Designing a nanobody against a PII protein

How can a binder cover a greasy patch ringed with charges? That is the problem posed by this site on nitrogen regulatory protein PII from Spirochaetaceae. Burying its nonpolar side chains can be favorable, but the neighboring acids and arginine resist losing their water unless they find new partners. The structures and binding changes described here all come from computation, not experiment.

Target sequence: MQQRIEIILNQAVEEDLFDRFQAHNVGTRYTKIAPAFGKGRSGERHGDHIWPEENLVLIMYCSTEEGERIIQAAREVKQLFPNEGIKLYTMPAENIQL

Starting nanobody: QVQLVESGGGLVQAGASLRLSCAASGSILTFRNSSIGWYRQAPGKQRELVAAIDNGDGSTNYADSVKGRFTISRDRAKNMVYLQMNSLKPEDTAVYYCNFKKEGKRLYYESWGQGTQVTVSS

Predicted structure:
């Protein structure tokens, strides 16, 4: 079964996130949307939670096992930089053969 | 948050050996653009570098006062960092701190352990 993982992140942590992907041997296939802009809902808001001119979105489709390693990679970055915006969403995905 | 916990300190005679250990929470020793190492602080003195490993290329750096006597090593699988201290001198008496540094593109992270006391009597 596949899932879709969507990660919204500040570009400041992009290199570190991909370094962790490499360390876990995941994230080799992705779609990147940059720049991305938005407004967050967390605590103190300054117009948005993620700086609008420096965000990006990663979209990945993966197995449950690969998804667990992607999430772990993201957690490792968040552990070092807890105040930087990294948001991760997952949802079920059906792979339709064409 | 990265937690660093030192152990292995104690009271020893001059000429003796000690091995310090630092247990890290998480897989921090695999981060590129980072270093892991030991600093020490004697009473009334500034904290100074003792030894460090660059986690990217594995290169080591030692203070001149400890070269040839101290050896830093790590076990990346166990998230452990070690300092082998041989031929200890009274001048080595200090609190020894484990330290992790990570530089990102525009970000900096640093964590310190609580320290372990090393006392070398003459």
């Amino acid at each position: 079964m596949q899932q879709r993982i969507e990660i919204i992140l500040n570009q400041a942590v992009e290199e570190d996130l991909f370094d962790r992907f490499q360390a876990h041997n995941v994230g080799t296939r992705y779609t990147k949307i940059a720049p991305a802009f938005g407004k967050g809902r967390s605590g103190e808001r300054h117009g948005d939670h993620i700086w609008p001119e420096e965000n990006l979105v990663l979209i990945m489709y993966c197995s449950t096992e690969e998804g667990e390693r992607i999430i772990q990679a993201a957690r490792e970055v968040k552990q070092l930089f807890p105040n930087e915006g990294i948001k991760l969403y997952t949802m079920p995905a059906e792979n339709i053969q064409l | 948050q990265v937690q660093l916990v030192e152990s292995g300190g104690g009271l020893v005679q001059a000429g003796a050996s000690l091995r310090l250990s630092c247990a890290a929470s998480g897989s921090i020793l695999t981060f590129r653009n980072s270093s892991i190492g030991w600093y020490r602080q004697a009473p009334g003195k500034q904290r100074e570098l003792v030894a460090a490993i660059d986690n990217g290329d594995g290169s080591t750096n030692y203070a001149d006062s400890v070269k040839g006597r101290f050896t830093i090593s790590r076990d990346r699988a166990k998230n452990m960092v070690y300092l082998q201290m041989n031929s200890l001198k009274p001048e080595d008496t200090a609190v020894y701190y484990c330290n992790f540094k990570k530089e990102g593109k525009r970000l900096y992270y640093e964590s310190w352990g609580q320290g372990t006391q090393v006392t070398v009597s003459s």

Residues are numbered sequentially along each chain, not by an antibody scheme. At the start, the nanobody's CDR1 loop rests Phe31 on the target's helical residues Arg20, Glu76 and Leu80. Its CDR3 loop sets Leu107 against the target's Ala12, Phe81 and Glu84, and Tyr109 against Leu80 and Phe81. Each variant is made from the best design so far and compared with it.

1. What happens with T30D in CDR1 and L107F in CDR3? Predicted binding is essentially unchanged, and neither mutation is kept. Asp30 trades threonine's hydrogen bonds to the target's Arg20 for a salt bridge. Phe107 keeps leucine's partners and adds the target's Val13, while the binder's Tyr109 loses touch with Phe81. Gains and losses may simply cancel.

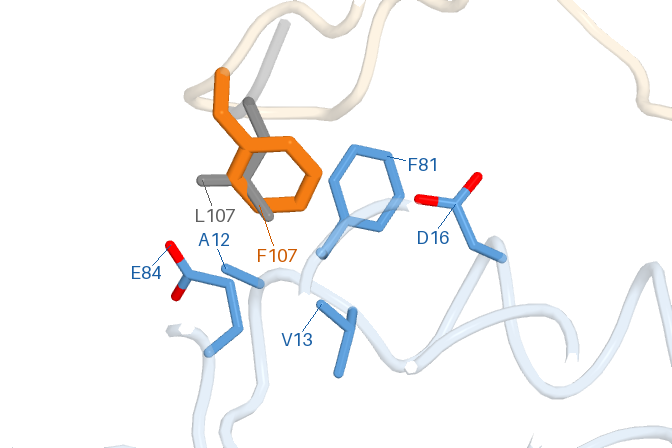
L107F beside target residues Ala12, Val13, Phe81 and Glu84, with the old side chain gray, the new one orange and the target's residues blue. Throughout, dashed lines are the polar contacts of just the one model drawn; only those that persist from model to model count as bonds in the text.

2. How does the design respond to F31S in CDR1 with Y109H in CDR3? The predicted effect is negative, so both are dropped. The original rings both lie against the target's Leu80, and serine and histidine are smaller and more polar. Less cover for that leucine is a plausible cause, but the variant cannot be placed reliably enough to check.

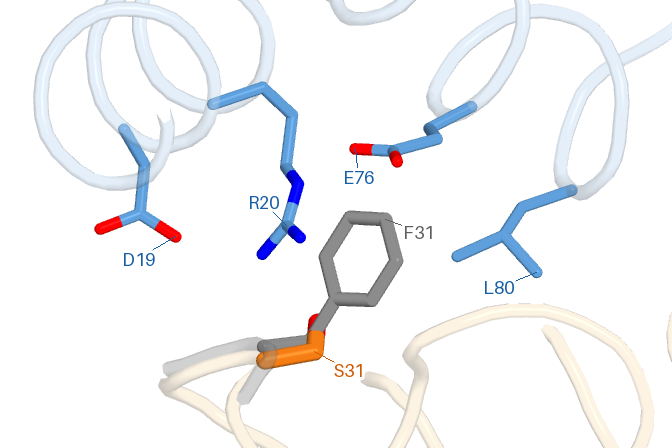
F31S, laid onto the earlier design's pose, near target residues Asp19, Arg20, Glu76 and Leu80.

3. What about two CDR3 mutations, K102Y and L107M? The pair is predicted to boost binding, and this becomes the best design so far. Lys102 makes a salt bridge with the target's Asp16 and touches Leu80. Tyr102 hydrogen-bonds to that acid instead and packs against Asp16, Leu80 and Phe81, apparently serving both the polar and the greasy parts of the site. Flexible Met107 retains leucine's contacts and also reaches the target's Val13 and Asp16. Either mutation, or both, could be responsible.

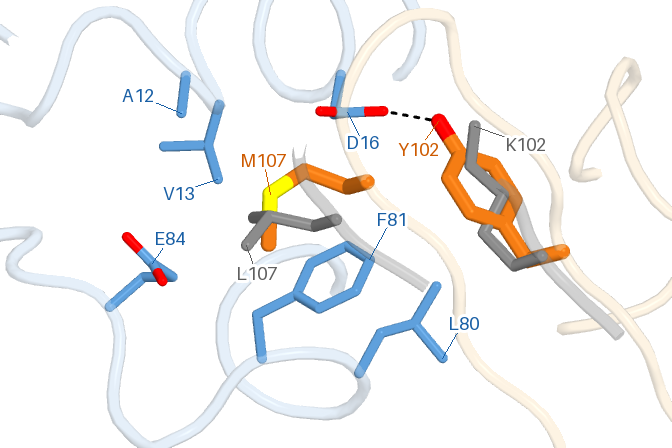
K102Y and L107M among target residues Ala12, Val13, Asp16, Leu80, Phe81 and Glu84.

4. Where do F31I and Y109L lead? They are predicted to diminish binding and are set aside. Both replace a ring next to the target's Leu80 with a branched, nonpolar side chain. No dependable model of the complex emerges, but the result hints that greasiness alone is insufficient at one or both positions.

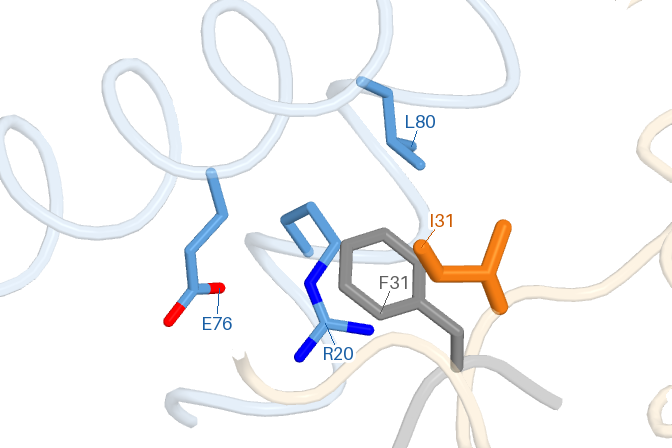
F31I near target residues Arg20, Glu76 and Leu80.

5. What follows from Y102I and R106H in CDR3? The predicted effect is strongly negative, and neither stays. Isoleucine has no hydroxyl to offer the target's Asp16 and no ring to lay on Leu80 and Phe81. Histidine is shorter than Arg106, which rests on the target's Ala12. With the variant's placement uncertain, these are only candidate explanations.

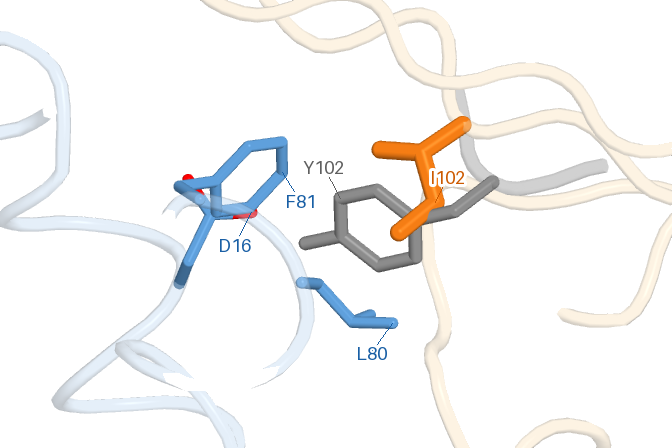
Y102I near target residues Asp16, Leu80 and Phe81.

6. How do F31L in CDR1 and G104A in CDR3 fare? Together they are predicted to diminish binding sharply, so the design stays as it is. Leucine removes the ring lying across the target's Arg20, Glu76 and Leu80. Alanine adds a methyl group where Gly104 only grazes the target's Asp16, offering that acid no partner. The binding mode is too doubtful to show which matters.

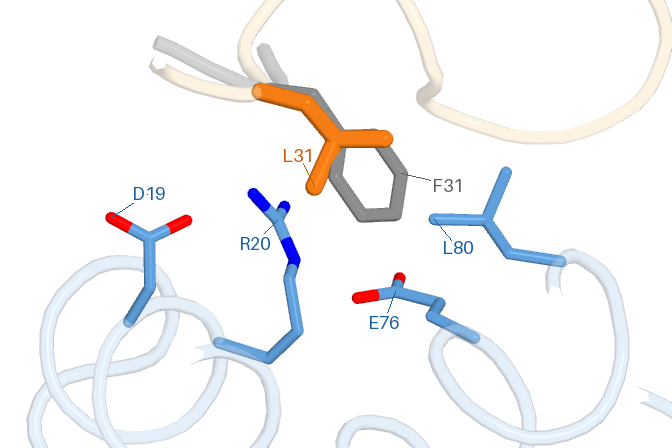
F31L near target residues Asp19, Arg20, Glu76 and Leu80.

7. And S27N in CDR1 with G104S? Here the predicted effect is positive, and both mutations are carried forward. Ser27 and Gly104 make only glancing contact with the target. Asn27 now hydrogen-bonds to the target's Glu76, and Ser104 to its Asp16. Small hydrogen-bond donors seem well suited to these acids, although the two contributions cannot be separated.

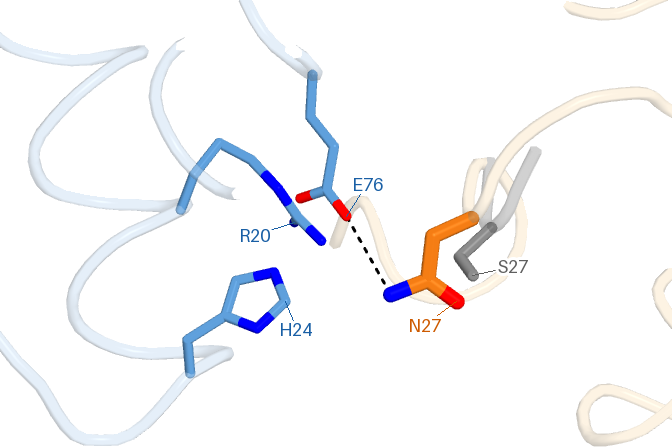
S27N near target residues Arg20, His24 and Glu76.

8. What do K105R and M107Y do in CDR3? This variant is predicted to diminish binding and is discarded. Lys105 holds the target's Glu15 through a backbone hydrogen bond, whereas Arg105 hardly meets it despite having the same charge. Tyr107 gains a hydrogen bond to the target's Glu84 but gives up methionine's contact with Asp16. The new bond apparently fails to repay the losses.

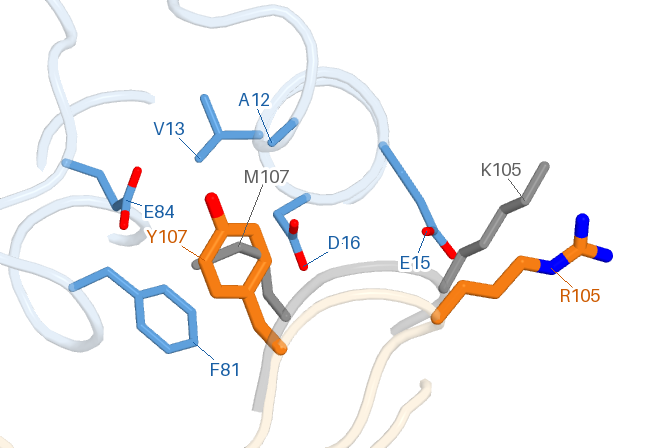
M107Y and K105R with target residues Ala12, Val13, Glu15, Asp16, Phe81 and Glu84.

9. What comes of pairing N27Q with F31L in CDR1? Their predicted effect is negative, and neither is adopted. Glutamine carries the same amide as asparagine on a longer arm, yet it loses the hydrogen bond to the target's Glu76 and finds no lasting substitute. Leu31 still touches the target's Arg20 and Leu80 but falls short of Glu76. Both mutations thus withdraw from the same acid, which may explain the decline.

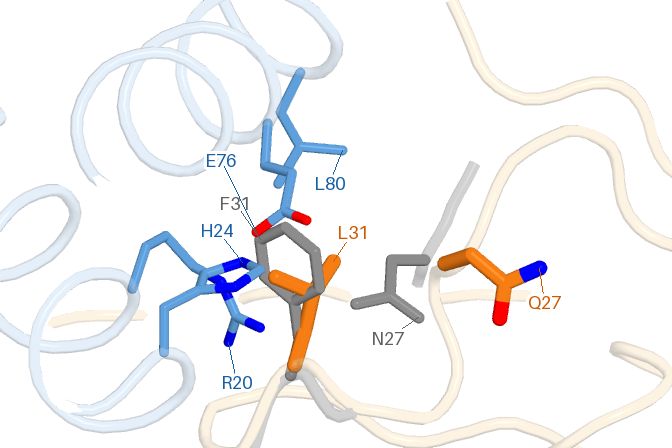
F31L and N27Q near target residues Arg20, His24, Glu76 and Leu80.

10. Suppose F31L is combined with K105Y instead? The predicted effect is heavily negative, so both are left behind. Tyr105 preserves the backbone hydrogen bond to the target's Glu15, though it removes a positive charge near an acidic surface. Leu31 packs only against the target's Arg20, and the binder's Asn27 lets go of Glu76. A loosened CDR1 is a likely contributor.

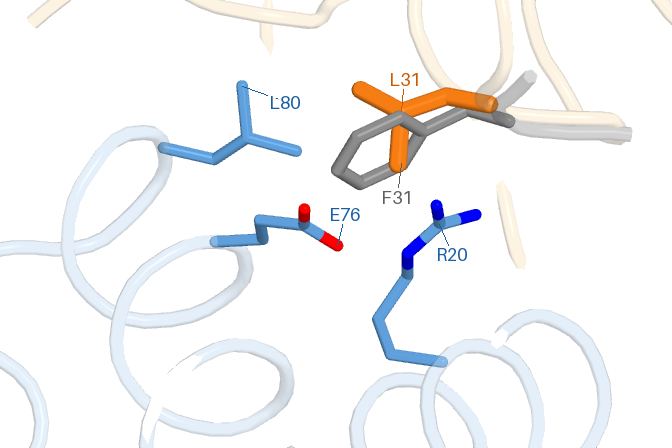
F31L beside target residues Arg20, Glu76 and Leu80.

11. What is the result of T30I and F31Y in CDR1? These mutations are predicted to boost binding, giving a new best design so far. Ile30 loses threonine's side-chain hydrogen bond to the target's Arg20 but keeps the backbone one, and packs against Arg20 and Glu76. Charged side chains have nonpolar stems that suit such contact. Tyr31 retains phenylalanine's packing and adds hydrogen bonds to the target's Gln79 and Glu76 backbone. Meanwhile, the binder's Asn27 leaves Glu76 for a backbone hydrogen bond to Gln79, and its Gln1 releases Gln79. The benefit may come from either mutation or both.

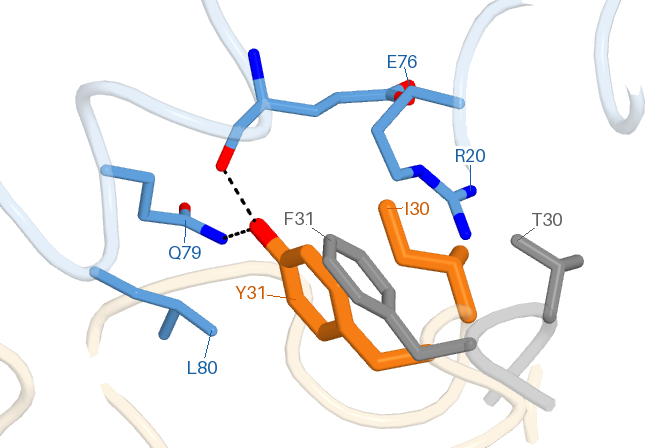
F31Y and T30I with target residues Arg20, Glu76, Gln79 and Leu80.

12. How do M107L and Y109F in CDR3 compare? They are predicted to diminish binding, so methionine and tyrosine remain. Phe109 covers the target's Leu80 and Phe81 just as tyrosine does. Leu107, however, keeps Val13 and Phe81 while losing the target's Ala12, Asp16 and Glu84, and the binder's Asn27 slips off Gln79. The contacts point toward methionine's longer reach, though the missing hydroxyl at 109 could also matter.

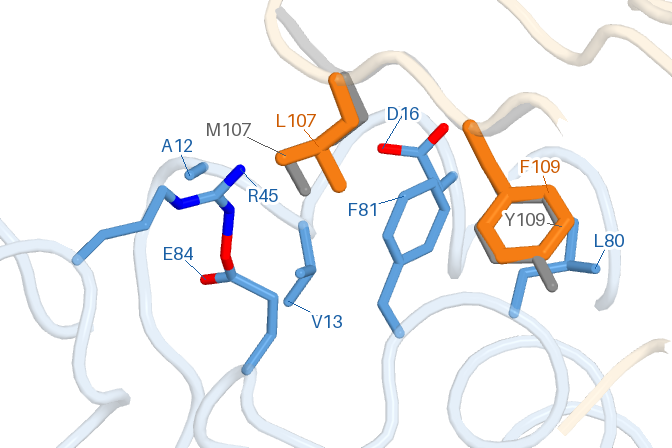
M107L and Y109F among target residues Ala12, Val13, Asp16, Leu80, Phe81 and Glu84.

13. What if CDR1 takes N27A and N33V? The predicted effect is large and negative, and the variant is dropped without a trustworthy model of how it sits. Asn27 bonds to the target's Gln79 through backbone, which alanine also has, and Asn33 has no persistent target contact. The contacts therefore do not explain the result. Perhaps one of these asparagines helps shape the loop.

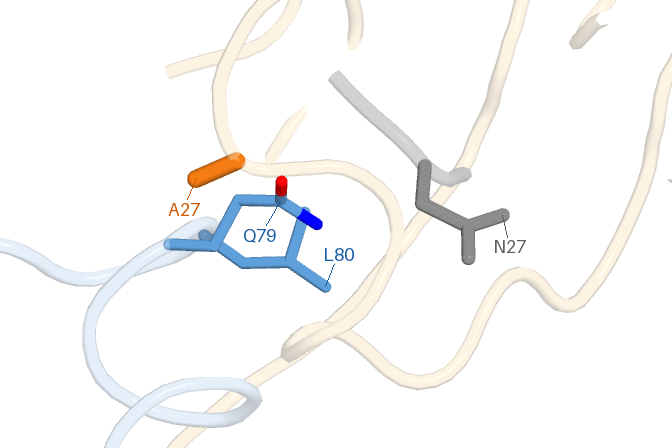
N27A, laid onto the earlier design's pose, near target residues Gln79 and Leu80.

14. How does CDR3 respond to K105L and Y108S? The combination is predicted to diminish binding greatly and is not retained. Lys105 makes its backbone hydrogen bond to the target's Glu15, while Tyr108 merely brushes Phe81. Such modest contacts hardly account for the drop, and the variant's position is unresolved. Lost positive charge or lost support for the loop might contribute.

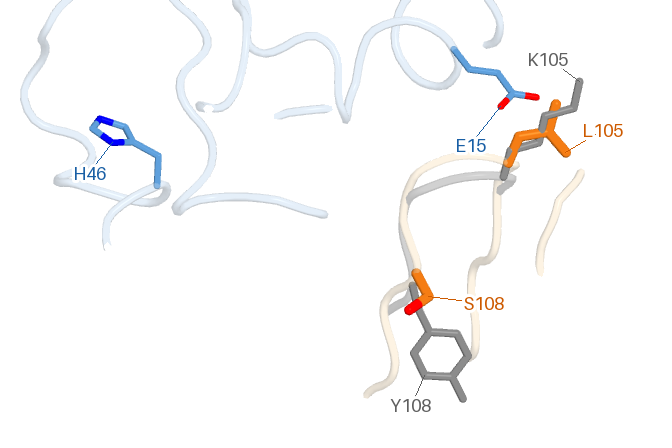
K105L and Y108S with target residues Glu15 and His46.

15. What happens when N33D in CDR1 accompanies Y109P in CDR3? Again the predicted effect is strongly negative, and both are rejected. Aspartate brings negative charge toward an acid-rich target, at a position with no stable contact. Proline removes the ring covering the target's Leu80 and Phe81 and constrains the binder's backbone. Either could do harm, but no convincing arrangement of the complex is available to tell.

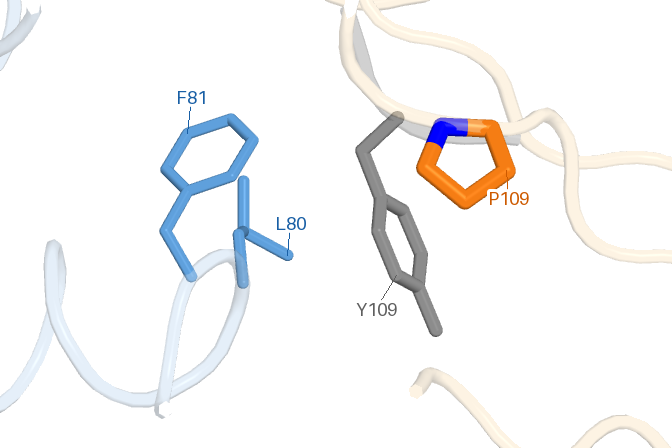
Y109P, laid onto the earlier design's pose, near target residues Leu80 and Phe81.

16. What do Y31A and Y109W bring? They are predicted to diminish binding substantially, leaving the best design so far in place. Ala31 touches only the target's Leu80, forfeiting tyrosine's hydrogen bonds and its packing on Arg20 and Glu76. Trp109, despite its size, keeps Phe81 but loses Leu80. The binder's Arg32 also comes close to the target's like-charged Arg20. The interface appears to suffer in both loops.

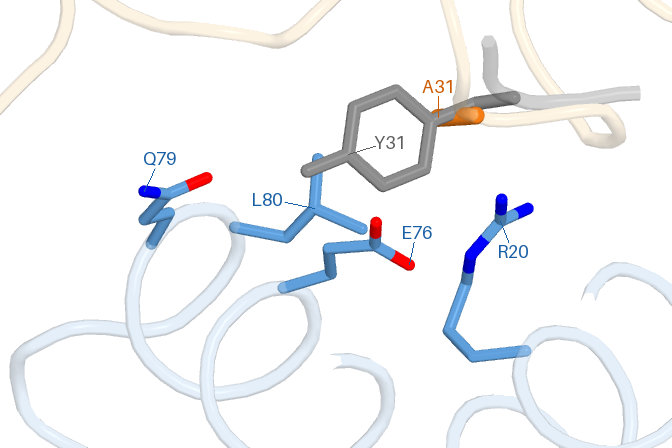
Y31A near target residues Arg20, Glu76, Gln79 and Leu80.

The best design overall is variant 11, carrying S27N, T30I, F31Y, K102Y, G104S and L107M. It is predicted to bind far better than the starting nanobody, although confidence in its modelled interface is only moderate.

Final nanobody: QVQLVESGGGLVQAGASLRLSCAASGNILIYRNSSIGWYRQAPGKQRELVAAIDNGDGSTNYADSVKGRFTISRDRAKNMVYLQMNSLKPEDTAVYYCNFKYESKRMYYESWGQGTQVTVSS

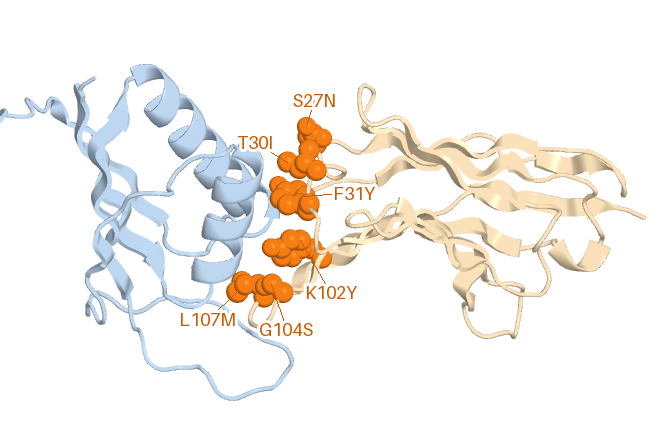
The whole final complex, with the target pale blue, the binder pale orange and side chains that differ from the start shown as orange spheres.

So what does this target want? The predictions favor aromatic cover for its Leu80 and Phe81, supplied by the binder's Tyr31, Phe100, Tyr102 and Tyr109. Tyrosine seems especially apt at 31 and 102, where it also hydrogen-bonds to the polar rim. They favor a long, flexible methionine at 107 spanning the target's Ala12, Val13, Asp16, Phe81 and Glu84, and nonpolar isoleucine at 30 against Arg20 and Glu76. At the edges, they favor the binder's small, polar Asn27 and Ser104, along with Lys105 by the target's Glu15 and Arg106 on its Ala12.

The predictions disfavor variants that put a nonaromatic residue at binder position 31, swap Tyr102 for isoleucine, or replace Tyr109, Lys105 or Asn33. Because every mutation is tested with a partner, these preferences are inferences from pairs, and none establishes the effect of a single residue.